Designing a nanobody against a Planctomycetota carrier domain-containing protein

Target sequence: MSNQVIDASTILSWLQNRISQELGCTVDEVDFDQPLDLLGLDSVSLLWIAGELAEWLKIEITTSMVFEDTSLPVLSQKTYALYVASNSAT

Starting nanobody, numbered sequentially like the target: QVQLVESGGGLVQAGGSLRLSCAVSGRIPGNQALGWFRQAPGKEREFVATILTIFDFPLYADSVKGRFTISRDTAKNMVFLQMNSLKIEDTALYYCAVLTRPSSNLSQQEGYADYWGQGTQVTVSS

Computed backbone of the complex, before any changes:
Amino acid sequence: MSNQVIDASTILSWLQNRISQELGCTVDEVDFDQPLDLLGLDSVSLLWIAGELAEWLKIEITTSMVFEDTSLPVLSQKTYALYVASNSAT
Amino acid sequence: QVQLVESGGGLVQAGGSLRLSCAVSGRIPGNQALGWFRQAPGKEREFVATILTIFDFPLYADSVKGRFTISRDTAKNMVFLQMNSLKIEDTALYYCAVLTRPSSNLSQQEGYADYWGQGTQVTVSS
Repeated sequence: MSNQVIDASTILSWLQNRISQELGCTVDEVDFDQPLDLLGLDSVSLLWIAGELAEWLKIEITTSMVFEDTSLPVLSQKTYALYVASNSAT
Repeated sequence: QVQLVESGGGLVQAGGSLRLSCAVSGRIPGNQALGWFRQAPGKEREFVATILTIFDFPLYADSVKGRFTISRDTAKNMVFLQMNSLKIEDTALYYCAVLTRPSSNLSQQEGYADYWGQGTQVTVSS
């Protein structure tokens, strides 16, 4: 029996797998601690993936969260914080 | 059913301006892009501009950057293309489209368009 708990590590894993799929490689081939703009994705692909994340978590993600001095671990922590805030406000 | 209706085309002198409008009827759920394509006589239809709806983030073909601006009115469910500094080479039939999976490869953007309008003609004269 599995109930999937969404936390920052779940979001990070989803992002790592989704980005690896976009790059056409395995998760192990990418250094995800780099800034996002060094991963080899263009801005269209990054925003599209961020849009998929926003739809999954039912949160609002801004372009500044995606483009301004961030990495995948930072993005996952920020989106988890938004996810928790949206669920606790109800 | 999603329907797209373009308007605002016409005849304009080179260096002039036009604003195209696209009325979108029906609901388009989720992560989508709205955009403009054009087809000149004897050429394949090409990408002009899109806007990613979740972010209101515009993308432009290189040939129109700095001259064209895409925008959206969410309340009226409309998308616009402001075309400035028009060139004879901009003469084409302009289509509004909905893309459900925009591509990082701009030459492949047309393949991700699921819904199309009938087009509006823009003719630029010398």

All structures and changes in binding described here are computed predictions, not measurements.

1. What does S104N do in the binder's CDR3? The mutant ranks about the same, and the parent sequence, the best design so far, is kept. S104 lies against target D42. The mutant cannot be placed reliably on the target, so what the longer amide touches is unknown.

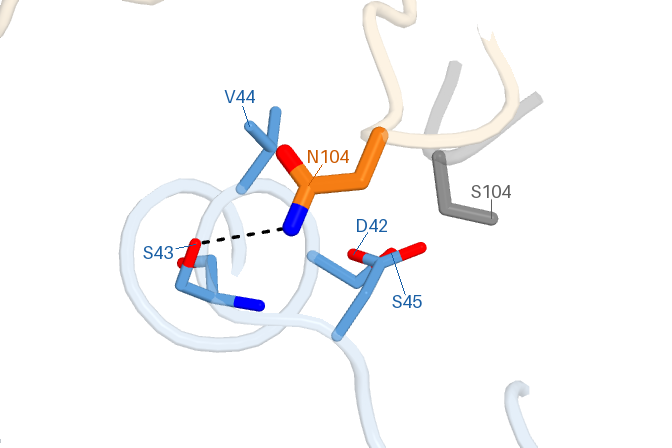
S104N near target D42, S43, V44 and S45, with the old side chain gray, the new one orange and target residues blue. These views use one predicted model apiece and draw its polar contacts as dashes; the discussion ignores those that don't recur across predictions.

2. How does L59Q in CDR2 fare? Predicted affinity is essentially unchanged, and the substitution is not kept. Leucine and glutamine both rest against target V44, which suggests that this contact does not need a fully nonpolar side chain.

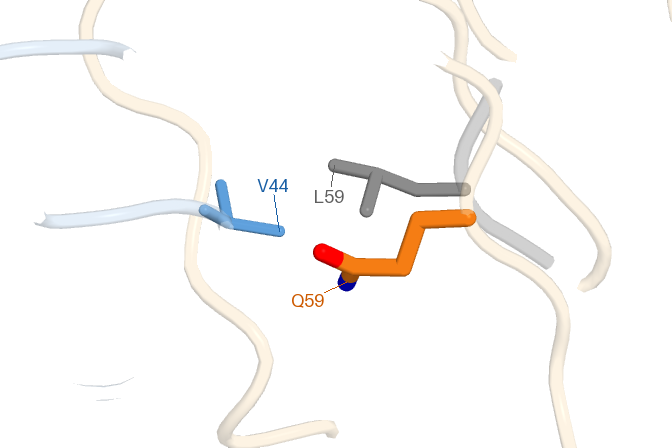
L59Q beside target V44.

3. What comes of combining I28T, L52I and S104N? The mutant ranks better and becomes the parent sequence. In CDR1, position 28 has no lasting target contact either way. I52 in CDR2 keeps the leucine's hydrophobic contacts with target L47 and W48, while N104 reaches target V44 as well as D42. Binder I54 loses touch with target E55. S104N was neutral alone, and the gain cannot be assigned to any one substitution.

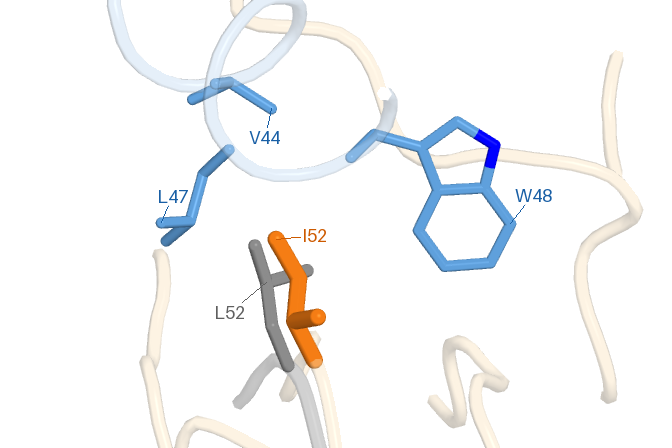
L52I with target V44, L47 and W48.

4. What happens with Q32I, R101Y and N104Y? There is a large predicted loss, and the mutant has no dependable binding position. In the parent sequence, Q32 grazes target W48 and N104 meets D42 and V44. R101 in CDR3, though near the positive target R18, forms a salt bridge with E22, hydrogen-bonds to S45 and leans on W48. Tyrosine cannot make that salt bridge, which is one possible cause.

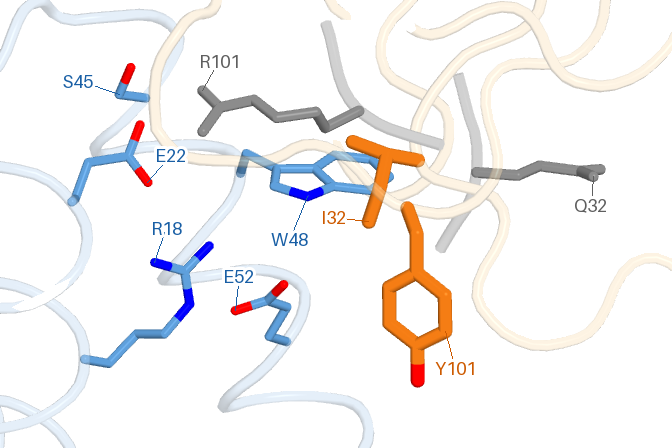
R101Y and Q32I near target R18, E22, S45, W48 and E52, with the mutant laid onto the parent's pose.

5. How does the binder respond to F55W, F57L and T100L? It ranks far worse, and its placement becomes uncertain. F55 in CDR2 had nestled among target L47, A50, G51, I61, T62 and T63, with F57 against L47 and T100 just brushing W48. Tryptophan may be too large for the F55 site, although the other substitutions could also be responsible.

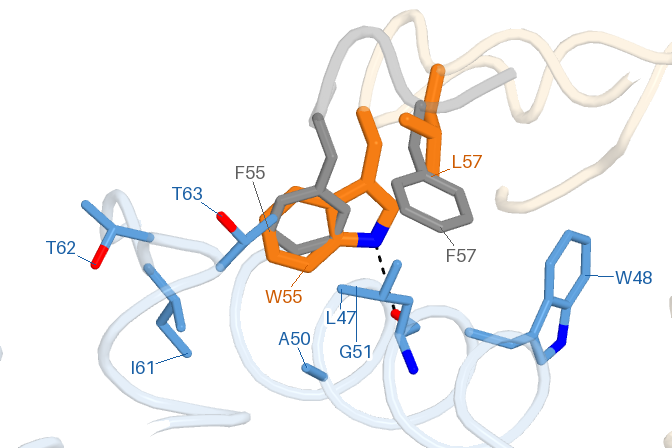
F55W and F57L with target L47, W48, A50, G51 and I61 to T63.

6. What is the effect of P102D in CDR3? Predicted affinity decreases. The proline sits against target V44 and W48, whereas aspartate only skims W48. Binder I52 also loses W48, and N104 loses D42 and V44. A charge probably suits this hydrophobic surface poorly, and removing the rigid proline may loosen the loop.

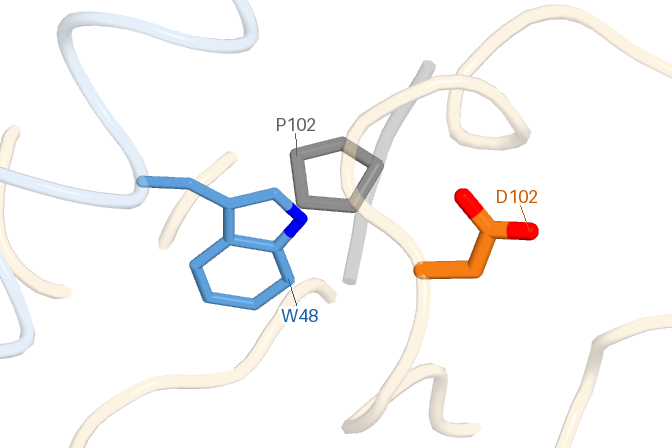
P102D beside target W48, with the parent binder laid onto the new pose.

7. Where do N31S, P102F and N104S lead? This mutant ranks far worse, with no trustworthy model of the complex. N31 in CDR1 had touched target W48, G51 and E55, with a backbone hydrogen bond to E55. P102 had covered V44 and W48, and N104 had met D42 and V44. A bulky ring might not fit where proline did, but nothing here isolates that change.

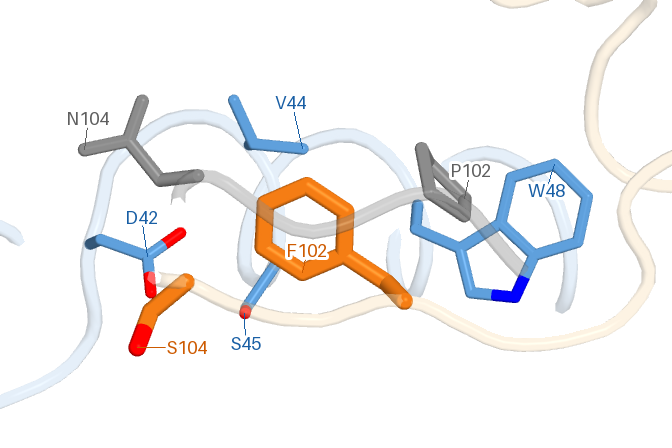
P102F and N104S near target D42, V44, S45 and W48, with the mutant laid onto the parent's pose.

8. What does L59Q do in the current parent sequence? This time predicted affinity increases, and the substitution is carried forward. Position 59 touches target V44 before and after, so the contacts do not explain the gain. The same change was neutral in the starting design, so its value may depend on the surrounding sequence.

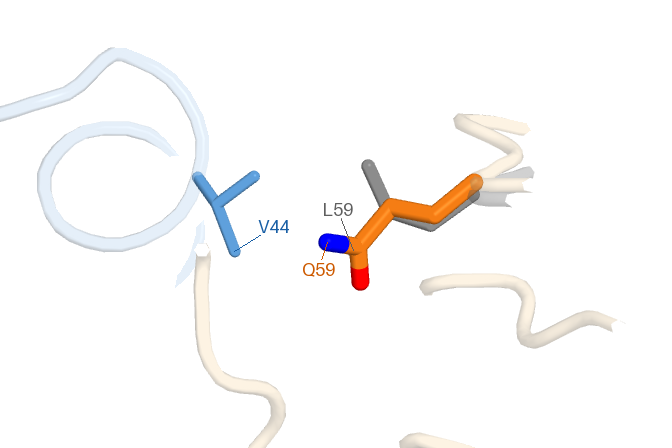
L59Q next to target V44.

9. How do I52L, I54N and F55V fare together in CDR2? The result is a predicted loss. L52 adds target L47 to its W48 contact, and N54 stays against G51 while hydrogen-bonding to its backbone. V55, however, retains only A50 from the phenylalanine's broad site. Elsewhere, binder N31 trades target E55 for E52 and a hydrogen bond to the W48 backbone, F57 gains T63, and A33 loses W48. The missing ring is a plausible cause, and the new hydrogen bonds do not rescue the mutant.

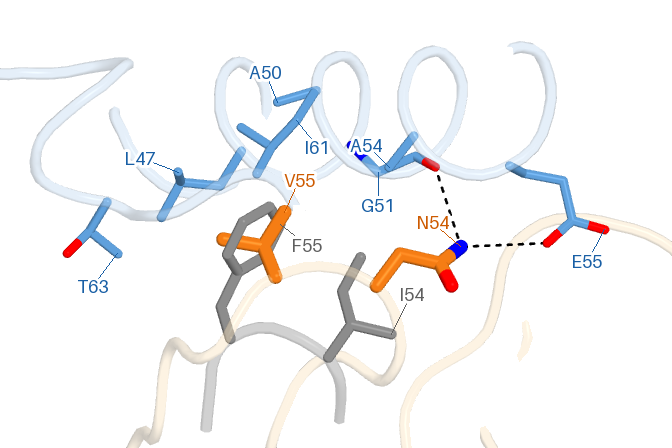
F55V and I54N with target L47, A50, G51, A54, E55, I61 and T63.

10. What follows from G30Y, D56G and D114V? Predicted affinity increases greatly, making this the new parent sequence. In CDR1, G30 hardly reached target E55, whereas the tyrosine lies against it. Positions 56 and 114 make no persistent target contact, though removing their negative charges could help against an acidic target. Binder N31 gains a hydrogen bond to the W48 backbone, I52 gains L47 and F57 gains V44, while I54 slips off G51 and N104 off V44. The credit belongs to the set.

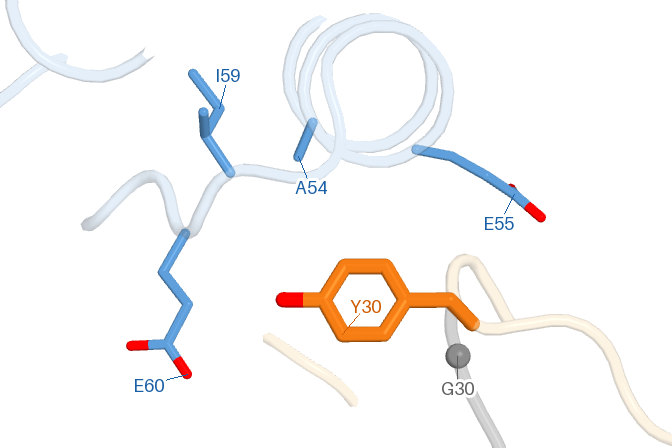
G30Y with target A54, E55, I59 and E60.

11. What do Y30V, I52L and R101Y do? The mutant ranks far worse and cannot be positioned with confidence. The substitutions remove the ring against target E55, reshape the side chain on L47 and W48, and take away the arginine that pairs with E22 and touches W48. Both mutants containing R101Y show large predicted losses, which casts suspicion on it without proving it responsible.

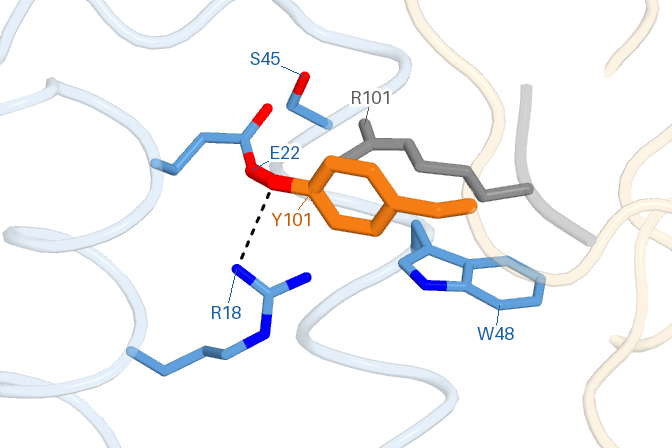
R101Y with target R18, E22, S45 and W48.

12. How does the combination of A33F, I54V and P102L turn out? Predicted affinity decreases sharply, and no reliable pose emerges. A33 in CDR1 and P102 both contacted target W48, with P102 also on V44, while I54 only grazed G51. Enlarging two of the residues around W48 may leave too little room for it.

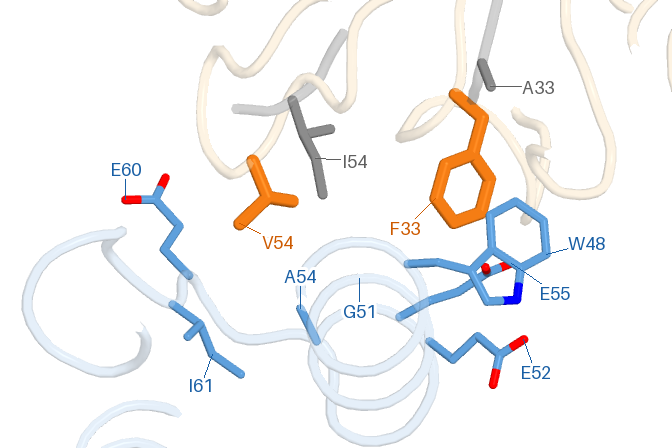
I54V and A33F near target W48, G51, E52, A54, E55, E60 and I61.

13. What results from P29R, N31H and N104S? The ranking hardly moves, and the parent sequence stays. R29 forms a salt bridge with target E55, which the proline scarcely reached. H31 keeps the asparagine's interactions, adds a hydrogen bond to the E52 backbone, and lies against E52 and E55. S104 adds a hydrogen bond to D42, while binder F55 loses target T62. The extra polar contacts bring no net predicted gain, perhaps because these groups must give up bound water to make them.

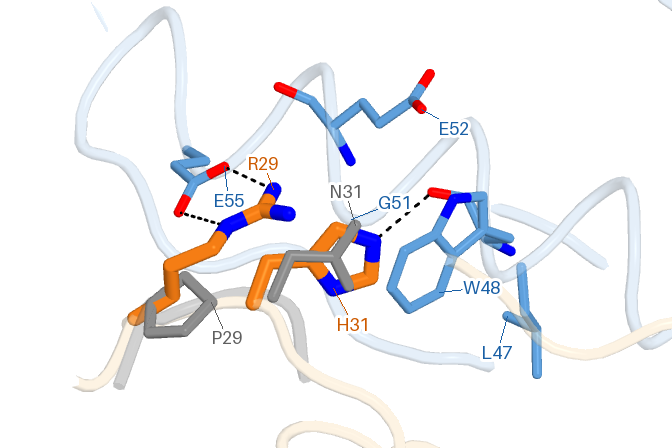
N31H and P29R with target L47, W48, G51, E52 and E55.

14. What does N104D change? Predicted affinity holds steady, and the substitution is not adopted. Aspartate keeps the contact with target D42 despite bringing like charges together. This position seems tolerant of small polar side chains, possibly because water screens the repulsion.

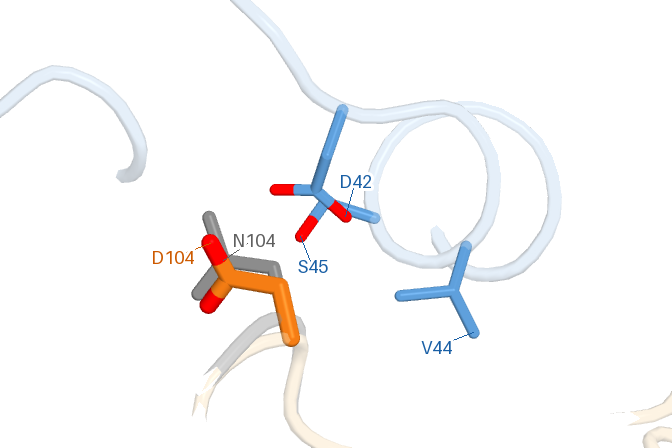
N104D near target D42, V44 and S45.

15. How does Y30R compare with the parent sequence? It ranks worse. Arginine gives up the tyrosine's contact with target E55, instead forming a salt bridge with E60 and hydrogen bonds to the backbone of A54 and I59. Binder N31 loses its hydrogen bond to the W48 backbone. The ring may support the placement of CDR1 better than a flexible, charged side chain does.

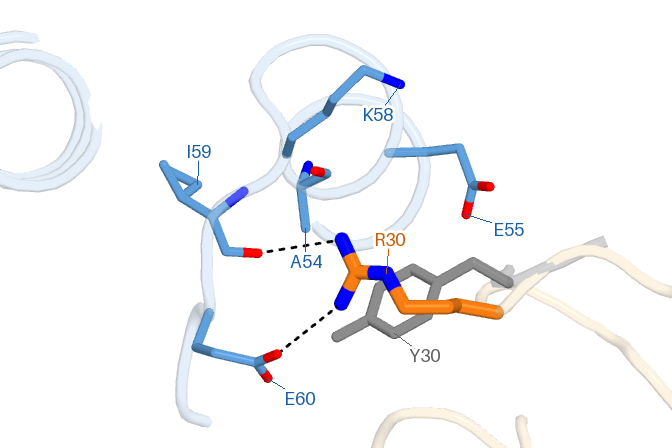
Y30R with target A54, E55, K58, I59 and E60.

16. What is the outcome of Y30S, Q32V and I52F? A large predicted loss follows, with the mutant's position unresolved. Y30 had rested on target E55, Q32 at the edge of W48, and I52 on L47 and W48. Losing the tyrosine ring or crowding position 52 could each contribute.

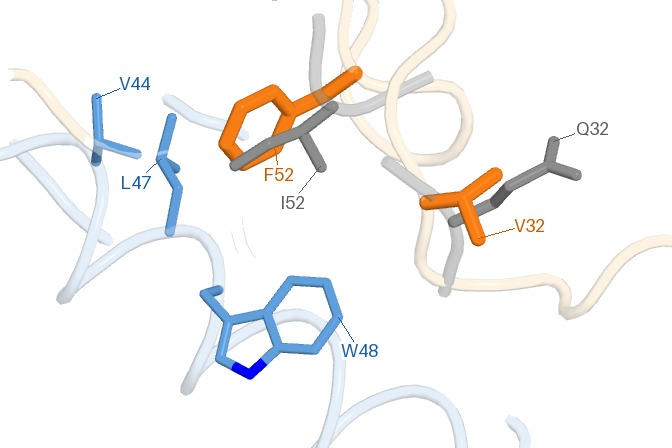
I52F and Q32V with target V44, L47 and W48.

The best design overall is mutant 10, which ranks far better than the start and has a confidently predicted interface. It carries I28T, G30Y, L52I, D56G, L59Q, S104N and D114V.

Final sequence: QVQLVESGGGLVQAGGSLRLSCAVSGRTPYNQALGWFRQAPGKEREFVATIITIFGFPQYADSVKGRFTISRDTAKNMVFLQMNSLKIEDTALYYCAVLTRPSNNLSQQEGYAVYWGQGTQVTVSS

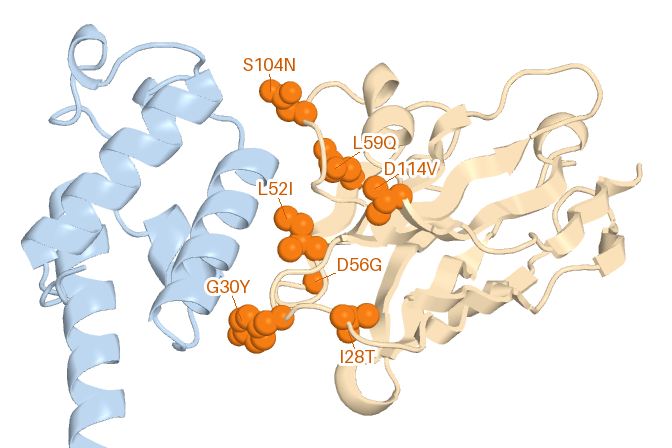
The final complex, with the target pale blue, the binder pale orange and side chains that differ from the start as orange spheres.

For this target, the predictions favor close coverage of the helical surface formed by V44, L47, W48, A50 and G51. Binder A33, I52 and P102 supply compact nonpolar side chains around target W48, while N31 hydrogen-bonds to its backbone. Binder F55 spans target L47, A50, G51, T62 and T63, and F57 covers S43, V44 and L47. Around this core, the predictions favor tyrosine at binder position 30 against target E55, arginine at 101 paired with E22, and glutamine at 59 against V44. Position 104 appears to accept serine, asparagine or aspartate.

The clearest things to avoid are aspartate at binder position 102 and arginine at 30, each a predicted loss alone. Resizing F55, replacing R101 and adding bulk around target W48 also look unfavorable, though those changes come only in combinations. An added salt bridge or hydrogen bond does not by itself ensure a predicted gain.